# Designing a Minibinder Against a VRR-NUC Domain Protein

A histidine, set in a loop just after two glycines and a phenylalanine, marked the binding site on the target, a VRR-NUC domain-containing protein from Pseudomonadota. Nearby lay a valine-rich strand and the polar end of a helix.

Target sequence: MRCEDTPEVPNQSRRSKKSDIEAEEQVVVVDQFRVEYADVGYLLIHIPNGGSRKNRYEGWRLKRQGARKGVSDLLLPVARGGFHMLWIEFKARPPFDAPVTPHQAEWIRLMREQGCQAQVCLGVDAAMACLRTYMAMPPTVVMMPSER

Starting binder sequence: QPSLDDSVRFVRAFAKVYPDGRVYAKLVLQDKETGVFRLYIFRARSRDELLSSVEPDVRRVFERALQ

Backbone model:
Amino acid sequence: MRCEDTPEVPNQSRRSKKSDIEAEEQVVVVDQFRVEYADVGYLLIHIPNGGSRKNRYEGWRLKRQGARKGVSDLLLPVARGGFHMLWIEFKARPPFDAPVTPHQAEWIRLMREQGCQAQVCLGVDAAMACLRTYMAMPPTVVMMPSER
Amino acid sequence: QPSLDDSVRFVRAFAKVYPDGRVYAKLVLQDKETGVFRLYIFRARSRDELLSSVEPDVRRVFERALQ
């Protein structure tokens, strides 16, 4: 895949603008959450989803190490609202949003089955609303067998 | 043992029987006064062991979750 015209075009790589928007907006979400929730802000982490596949050996090696298609982009391992943690499948704001893939939908279903909250968020405003709603819920307290 | 009395709100439950017969279950209740969510985790060697180990209201919840 050609990325750019070299000699006569000073502007580069405009063909990937949708993926650039998603990445830029995800940075905003992470930065804003860290500002708004200083005590747990750095627990909002990015899960690299397949990443760059430089060659077939690298792709095979990552899969052997546990990489999996469809894992959501962001994880907040803070327990609220009866949930263990929050997963966010992040997409750029409309109309730049990519569709949710079957693998992504399956991951969300699996995480909900395990007692996590998991949501698709389109753009910064939706993701921040999701995070604020989640953080506004009371803590989840895991009951040990001796706590009756 | 969790109890489904007037002091709590049922939120959700999950239950699964694995191929070897073992059962894994979760129950989430919310304390009506404090709002705190309490998550109870259950492990049992069989469906019958799980269901016999819990009080009747919780048993009914897990019976539905195991369908």

The 67-residue binder paired its third strand with that target strand, while its first and second strands faced the loop and helix. Nothing was tested at the bench, so all structures and outcomes were computed predictions. Each variant was built from and compared with the best design so far, called the parent. Residues numbered above 67 belong to the target, and all others named here to the binder.

## 1. Val28Gly/Ile41Leu

Val28, on the binder's second strand, grazed target Gly82, and Ile41, on the third, grazed target Val142. With Val28Gly/Ile41Leu, the design ranked far lower. No reliable complex was predicted. Glycine may have destabilized the sheet, although the two changes were not separated.

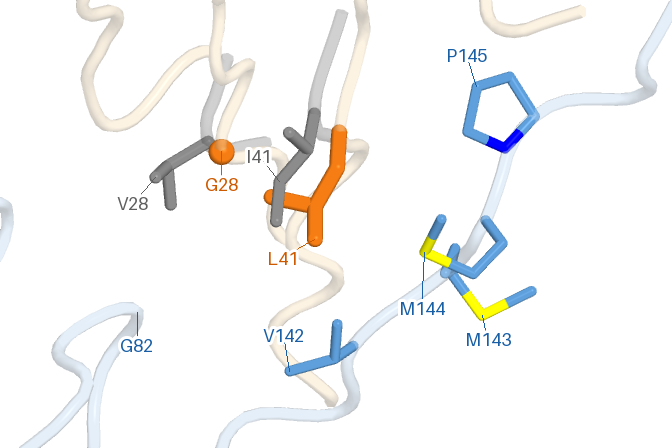
Val28Gly/Ile41Leu near target Gly82 and Val142, with old side chains gray, new ones orange and target residues blue. Only one of the repeated predictions is pictured each time, with dashes for its possible hydrogen bonds; some don't hold up in repeat predictions, and the text doesn't count them.

## 2. Arg12Leu/Val28Ala

Arg12, on the first strand, hydrogen-bonded to the backbone of target Gly82 and rested on Phe83, while Val28 skimmed Gly82. Arg12Leu/Val28Ala was expected to reduce affinity sharply. The binder could not be placed with confidence, perhaps partly because a leucine side chain cannot donate a hydrogen bond.

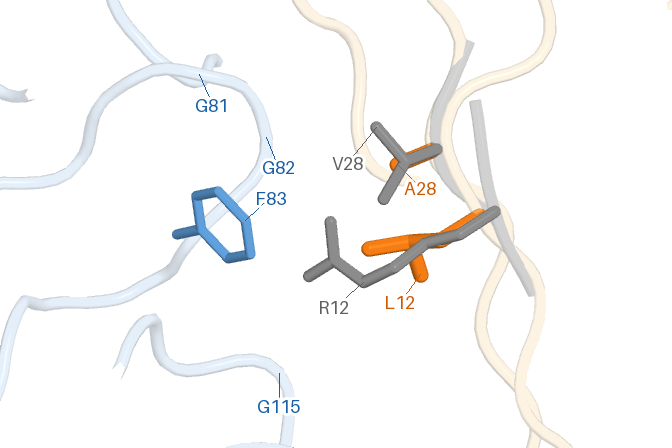
Arg12Leu/Val28Ala, overlaid on the parent's pose, near target Gly81, Gly82 and Phe83.

## 3. Phe37Tyr

Phe37, on the third strand, lay against target Gly81, Gly82 and Pro138 and made backbone hydrogen bonds with Pro139 and Val141. Phe37Tyr was predicted to be harmless but no improvement, and was not kept. Tyrosine preserved all these contacts, suggesting that the ring mattered and the hydroxyl added little.

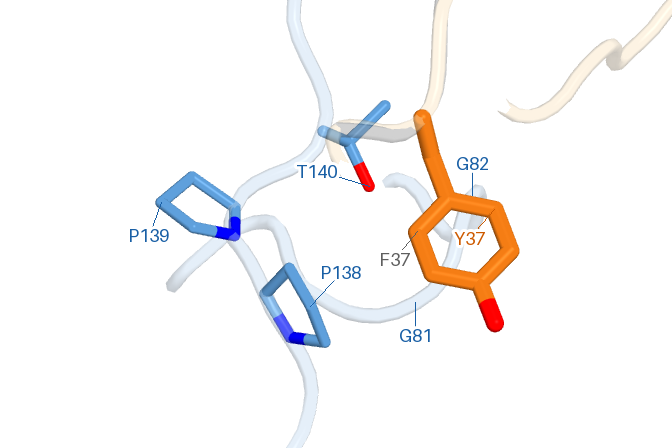
Phe37Tyr beside target Gly81, Gly82 and Pro138.

## 4. Gly35Lys/Arg38His

On the third strand, Gly35 scarcely reached target Pro138, and Arg38 leaned on Met143. Gly35Lys/Arg38His ranked higher and became the parent. Lys35 now packed against Pro138, while His38 retained Met143. Lysine's long hydrocarbon stem plausibly suited the proline ring, but either change could have supplied the gain.

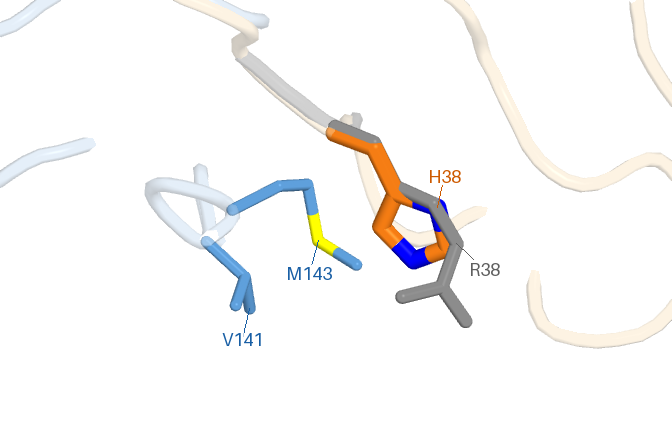
Arg38His beside target Val141 and Met143.

## 5. Gln1Gly/Val36Ile

Gln1, in the binder's terminal loop, had no lasting target contact, whereas third-strand Val36 sat against Val141. Gln1Gly/Val36Ile was expected to enhance affinity, and both changes were carried forward. The contacts stayed the same and did not explain the gain, though the larger isoleucine may have covered Val141 better.

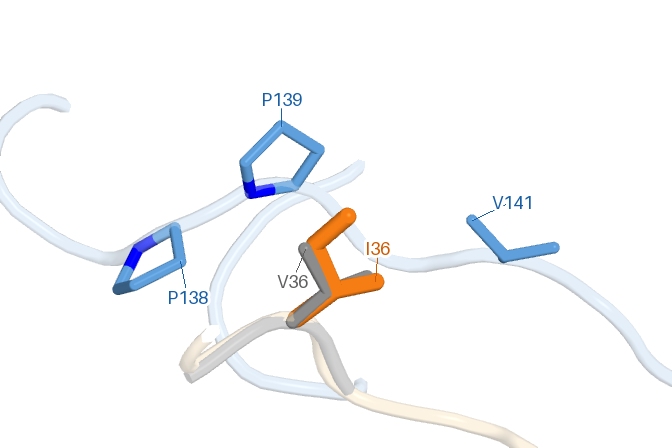
Val36Ile near target Pro138, Pro139 and Val141.

## 6. Ile36Leu/Phe37Glu

Ile36Leu/Phe37Glu replaced both the side chain on target Val141 and the ring against Gly81, Gly82 and Pro138. The variant ranked far worse. It yielded no trustworthy binding arrangement, possibly because glutamate put a charge where a flat, nonpolar ring had fitted.

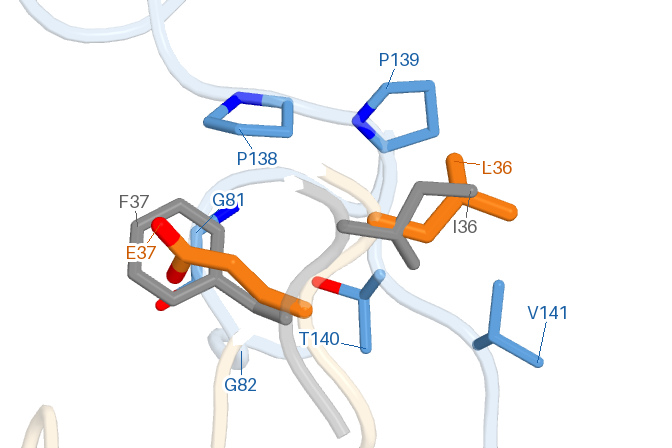
Ile36Leu/Phe37Glu near target Gly81, Gly82, Pro138 and Val141.

## 7. Phe14Lys/Lys16Asn

On the parent's first strand, Phe14 packed against the target helix at Glu113, and Lys16 formed a salt bridge with that residue. Phe14Lys/Lys16Asn was expected to hurt. Lys14 took over the salt bridge and bonded to the Glu113 backbone, but Asn16 made no stable contact. Arg12 gained a bond to the Gly82 backbone, while Val28 lost its packing there. The new polar contacts apparently did not repay the losses.

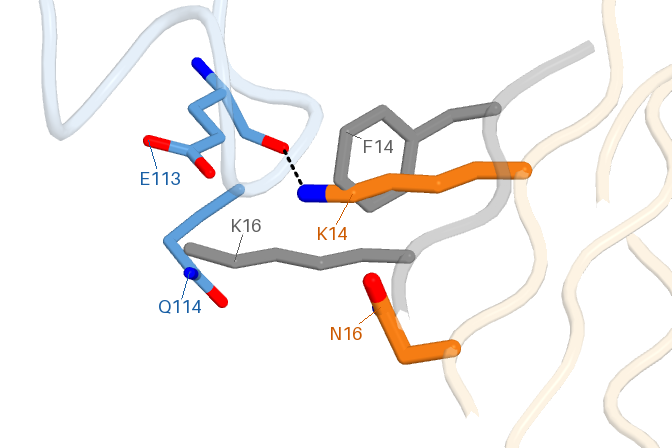
Phe14Lys/Lys16Asn beside target Glu113 and Gln114.

## 8. His38Tyr

His38Tyr enlarged the third-strand ring that rested on target Met143. This design ranked lower than its parent. Tyrosine touched Val141 as well as Met143, so the contacts offered no clear explanation, and a wider footprint was evidently not enough.

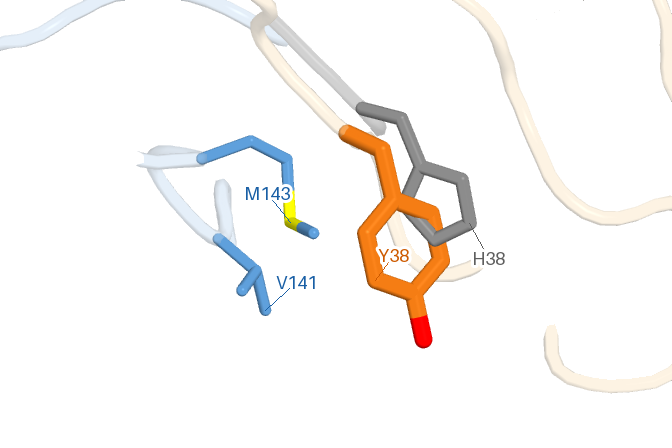
His38Tyr beside target Val141 and Met143.

## 9. Gln30Tyr

Gln30, on the second strand, only brushed target Pro138. Gln30Tyr was predicted to be very harmful. Tyrosine made the same marginal contact, leaving the cause unclear, although its bulk may have disturbed the binder's own packing.

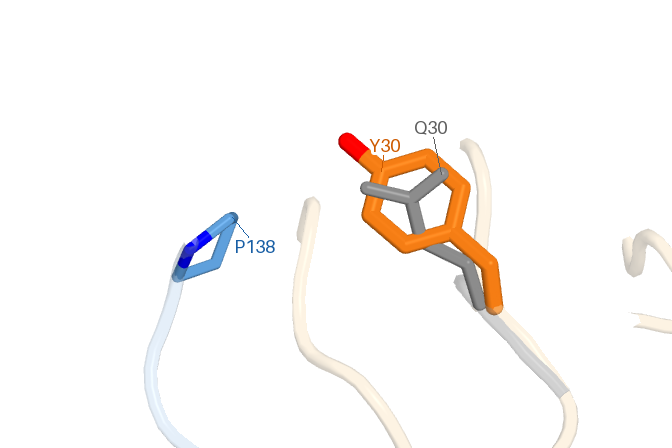
Gln30Tyr near target Pro138.

## 10. Lys16Tyr/Lys26Gln

Lys16 paired with target Glu113, and second-strand Lys26 hydrogen-bonded to His84 and the Gln114 backbone. Lys16Tyr/Lys26Gln ranked much worse. The complex became uncertain, perhaps because two positive charges had been removed beside an acidic side chain and the carbonyls at the helix end.

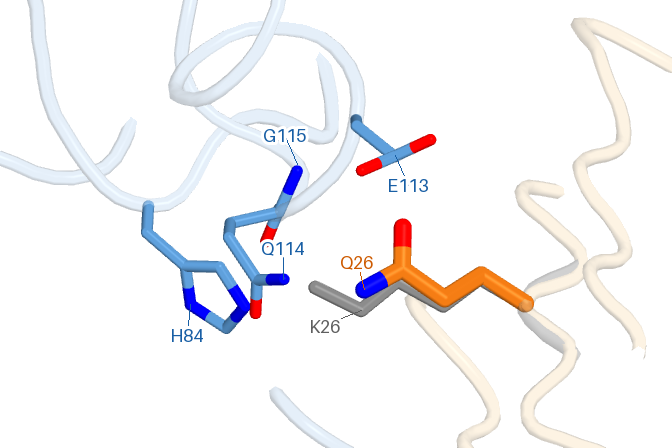
Lys26Gln, overlaid on the parent's pose, near target His84, Glu113 and Gln114.

## 11. Arg12Gln

In this parent, Arg12 bonded to the backbone of target Gly81 and lay on Phe83. A large reduction in affinity was expected from Arg12Gln. Glutamine held no steady contact, and Val28 came off Gly82, although Ile36 gained Pro139. This single change suggested that the target loop called for arginine's reach or charge, beyond mere polarity.

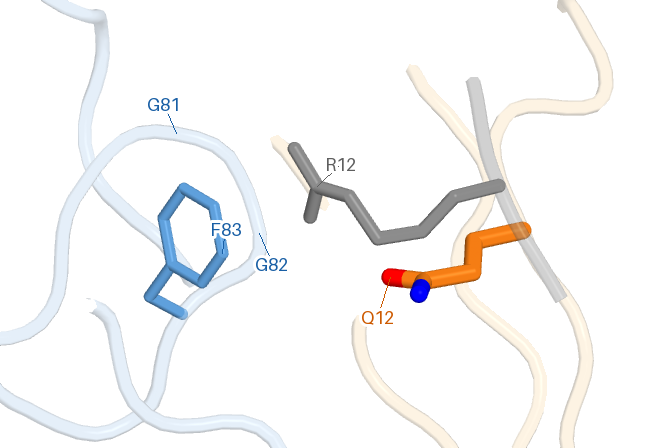
Arg12Gln near target Gly81, Gly82 and Phe83.

## 12. Arg12Tyr/Phe37His

Arg12Tyr/Phe37His altered two residues that met the target loop, Arg12 at Gly81 and Phe83, and Phe37 at both glycines. It ranked far lower, and no convincing pose emerged. Tyrosine lacks arginine's charge, and histidine is smaller and more polar than phenylalanine, so either could have loosened the hold on the loop.

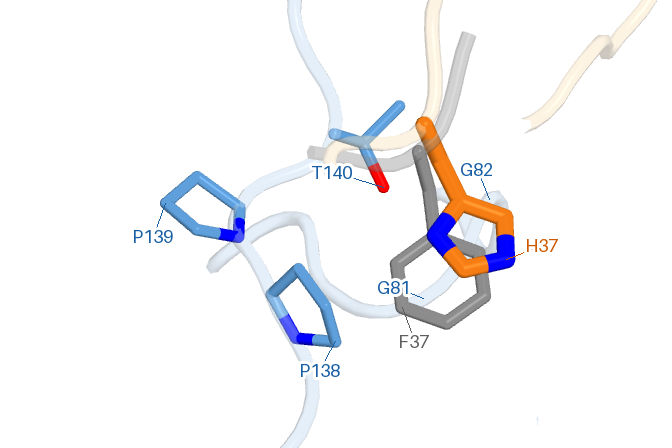
Phe37His near target Gly81, Gly82 and Pro138.

## 13. Tyr24Asn/Phe37Arg

Tyr24, on the second strand, lightly touched target Gln114, while Phe37 covered the glycines and Pro138. Tyr24Asn/Phe37Arg was expected to hurt badly. The binder's position was left unresolved. A flexible, charged arginine probably substituted poorly for the ring, though losing Tyr24 may also have mattered.

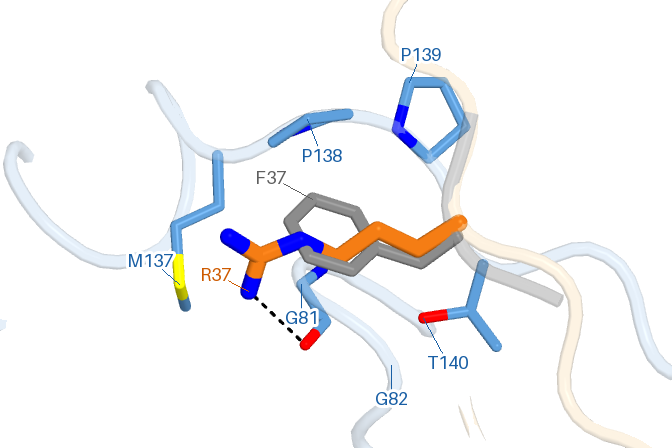
Phe37Arg near target Gly81, Gly82, Met137 and Pro138.

## 14. Gln30Met/Phe37Gln

Gln30Met/Phe37Gln changed two neighbors of target Pro138, which Gln30 grazed and Phe37 pressed against. The pair was predicted to be severely harmful. No dependable complex resulted, consistent with a need for a large ring at position 37, although methionine's share was unknown.

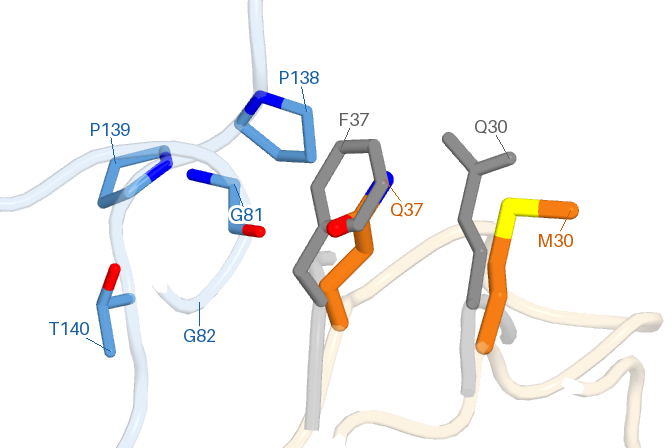
Gln30Met/Phe37Gln near target Gly81, Gly82 and Pro138.

## 15. Ile36Glu

Ile36Glu put an acid in place of the hydrophobic side chain on target Val141. It ranked worse. Glutamate still touched Val141, as His38 now did, but binder Leu39 lost contact with His84. A carboxylate was probably a poorer partner for the nonpolar valine.

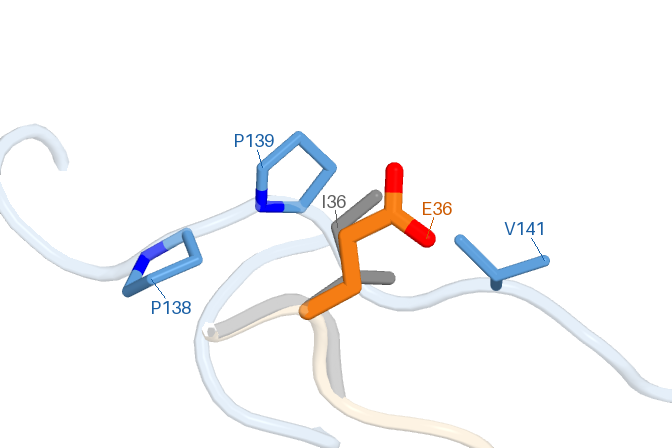
Ile36Glu near target Pro138, Pro139 and Val141.

## 16. Lys35Val/Ile41Tyr

Lys35 rested on target Pro138, and Ile41 lay at the fringe of His84, Val142 and Pro145. Lys35Val/Ile41Tyr was expected to reduce affinity. Yet Val35 kept Pro138, Tyr41 hydrogen-bonded to His84 and packed against Val142, and Ile36 gained Pro139. Leu39 lost His84, but the contacts as a whole did not account for the decline.

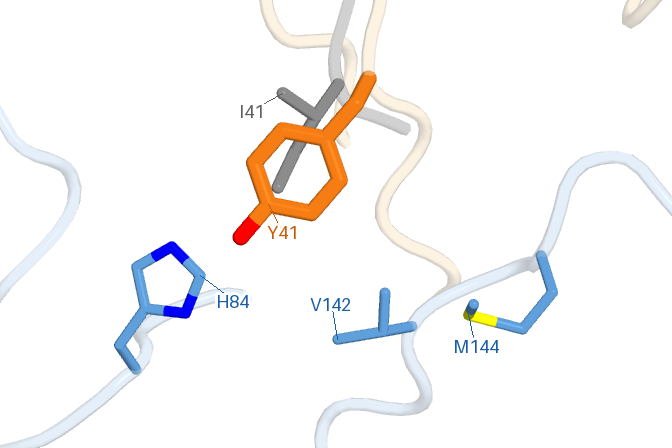
Ile41Tyr beside target His84, Val142 and Met144.

## 17. Phe14His/Leu39Asp

Phe14 lay on target Glu113. Third-strand Leu39 nestled among His84, Thr140 and Val142, its backbone paired with Val141 and Met143. Phe14His/Leu39Asp ranked much lower, with no credible binding pose. Burying aspartate's charge where the strands joined was a likely cause, though it was not tested alone.

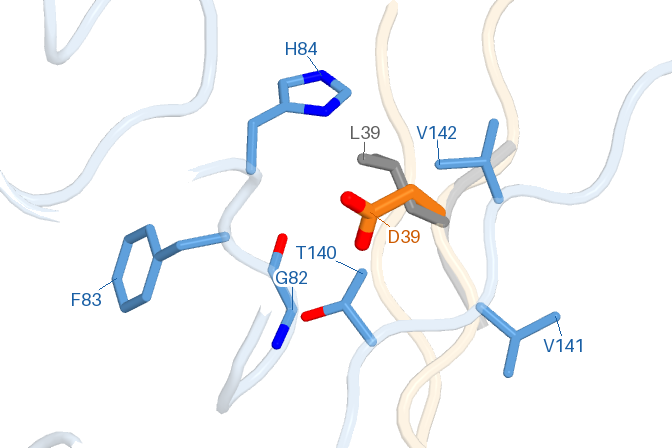
Leu39Asp, overlaid on the parent's pose, near target His84, Thr140 and Val142.

## 18. Arg12Thr/Ile41Val

Arg12Thr/Ile41Val shortened the side chain that held target Gly81 and Phe83 and the one that skimmed His84, Val142 and Pro145. The prediction was that it would hurt greatly. Thr12 had no persistent contact, Val41 grazed only Pro145, and Val28 lost Gly82. The resemblance to Arg12Gln pointed to the missing arginine.

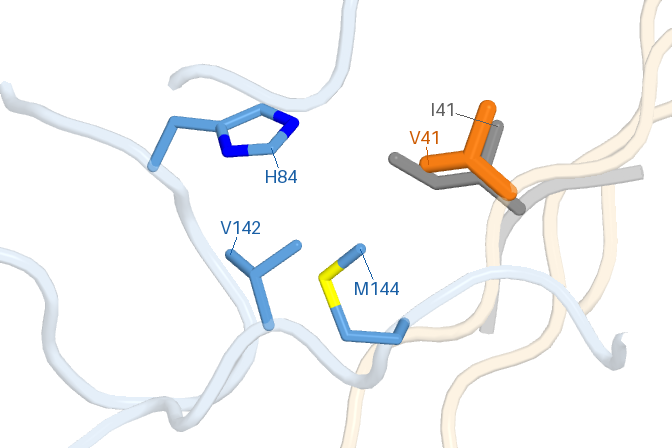
Ile41Val near target His84, Val142 and Met144.

## 19. Lys26Arg

Lys26Arg exchanged the second-strand lysine that bonded to target His84 and the Gln114 backbone. The variant ranked far higher and was kept. Arg26 instead hydrogen-bonded to the backbones of Arg112 and Glu113 and lay against Gly115. Elsewhere, Ile36 gained Pro139 and Leu39 lost His84. Arginine's broad guanidinium group probably suited the helix end, where it could engage neighboring carbonyls at once.

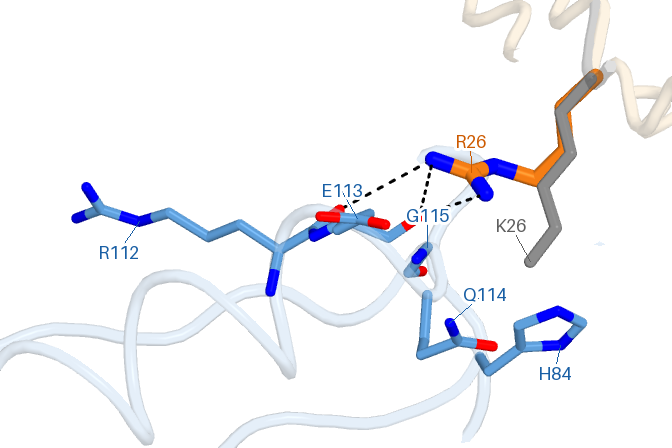
Lys26Arg near target His84, Arg112, Glu113 and Gly115.

## The resulting design and the target's preferences

Variant 19 was the best overall, carrying Gln1Gly/Lys26Arg/Gly35Lys/Val36Ile/Arg38His. It ranked far better than the start, and its confidently predicted interface also included a backbone hydrogen bond between binder Gly1 and target Arg148.

Final binder sequence: GPSLDDSVRFVRAFAKVYPDGRVYARLVLQDKETKIFHLYIFRARSRDELLSSVEPDVRRVFERALQ

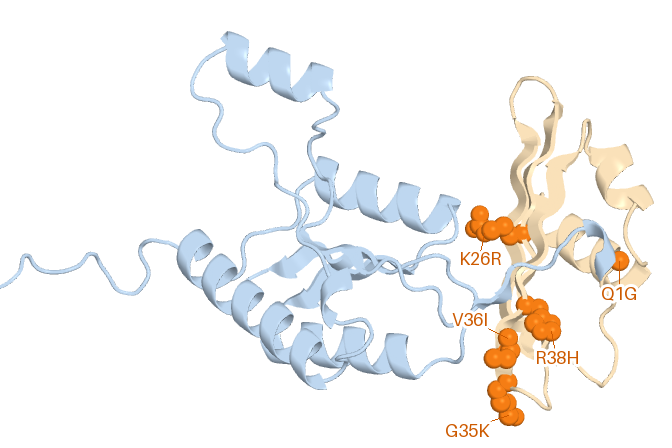
The final complex, with the target pale blue, the binder pale orange and side chains differing from the start as orange spheres.

The predictions favored a binder strand paired with target Pro139, Val141 and Met143 through positions 37 and 39. They preferred phenylalanine or tyrosine at 37, over the glycines and Pro138, with hydrophobic Leu39 and Ile36 against the valines. Lys35 and His38 were favored as a pair. Two arginines flanked this core, Arg12 at the target loop and Arg26 at the helix end, the latter being the only gain traced to a single change. Phe14 and Lys16 were best left together against Glu113.

The predictions argued against replacing Arg12, placing glutamate at 36, or introducing tyrosine at 30 or 38. Less directly, paired changes warned against charged or small polar residues at 37, aspartate at 39, a neutral residue at 26 and a smaller one at 28. Added contacts alone did not ensure a better rank, and the favored designs combined nonpolar packing along the strand with long, basic side chains reaching the target's backbone.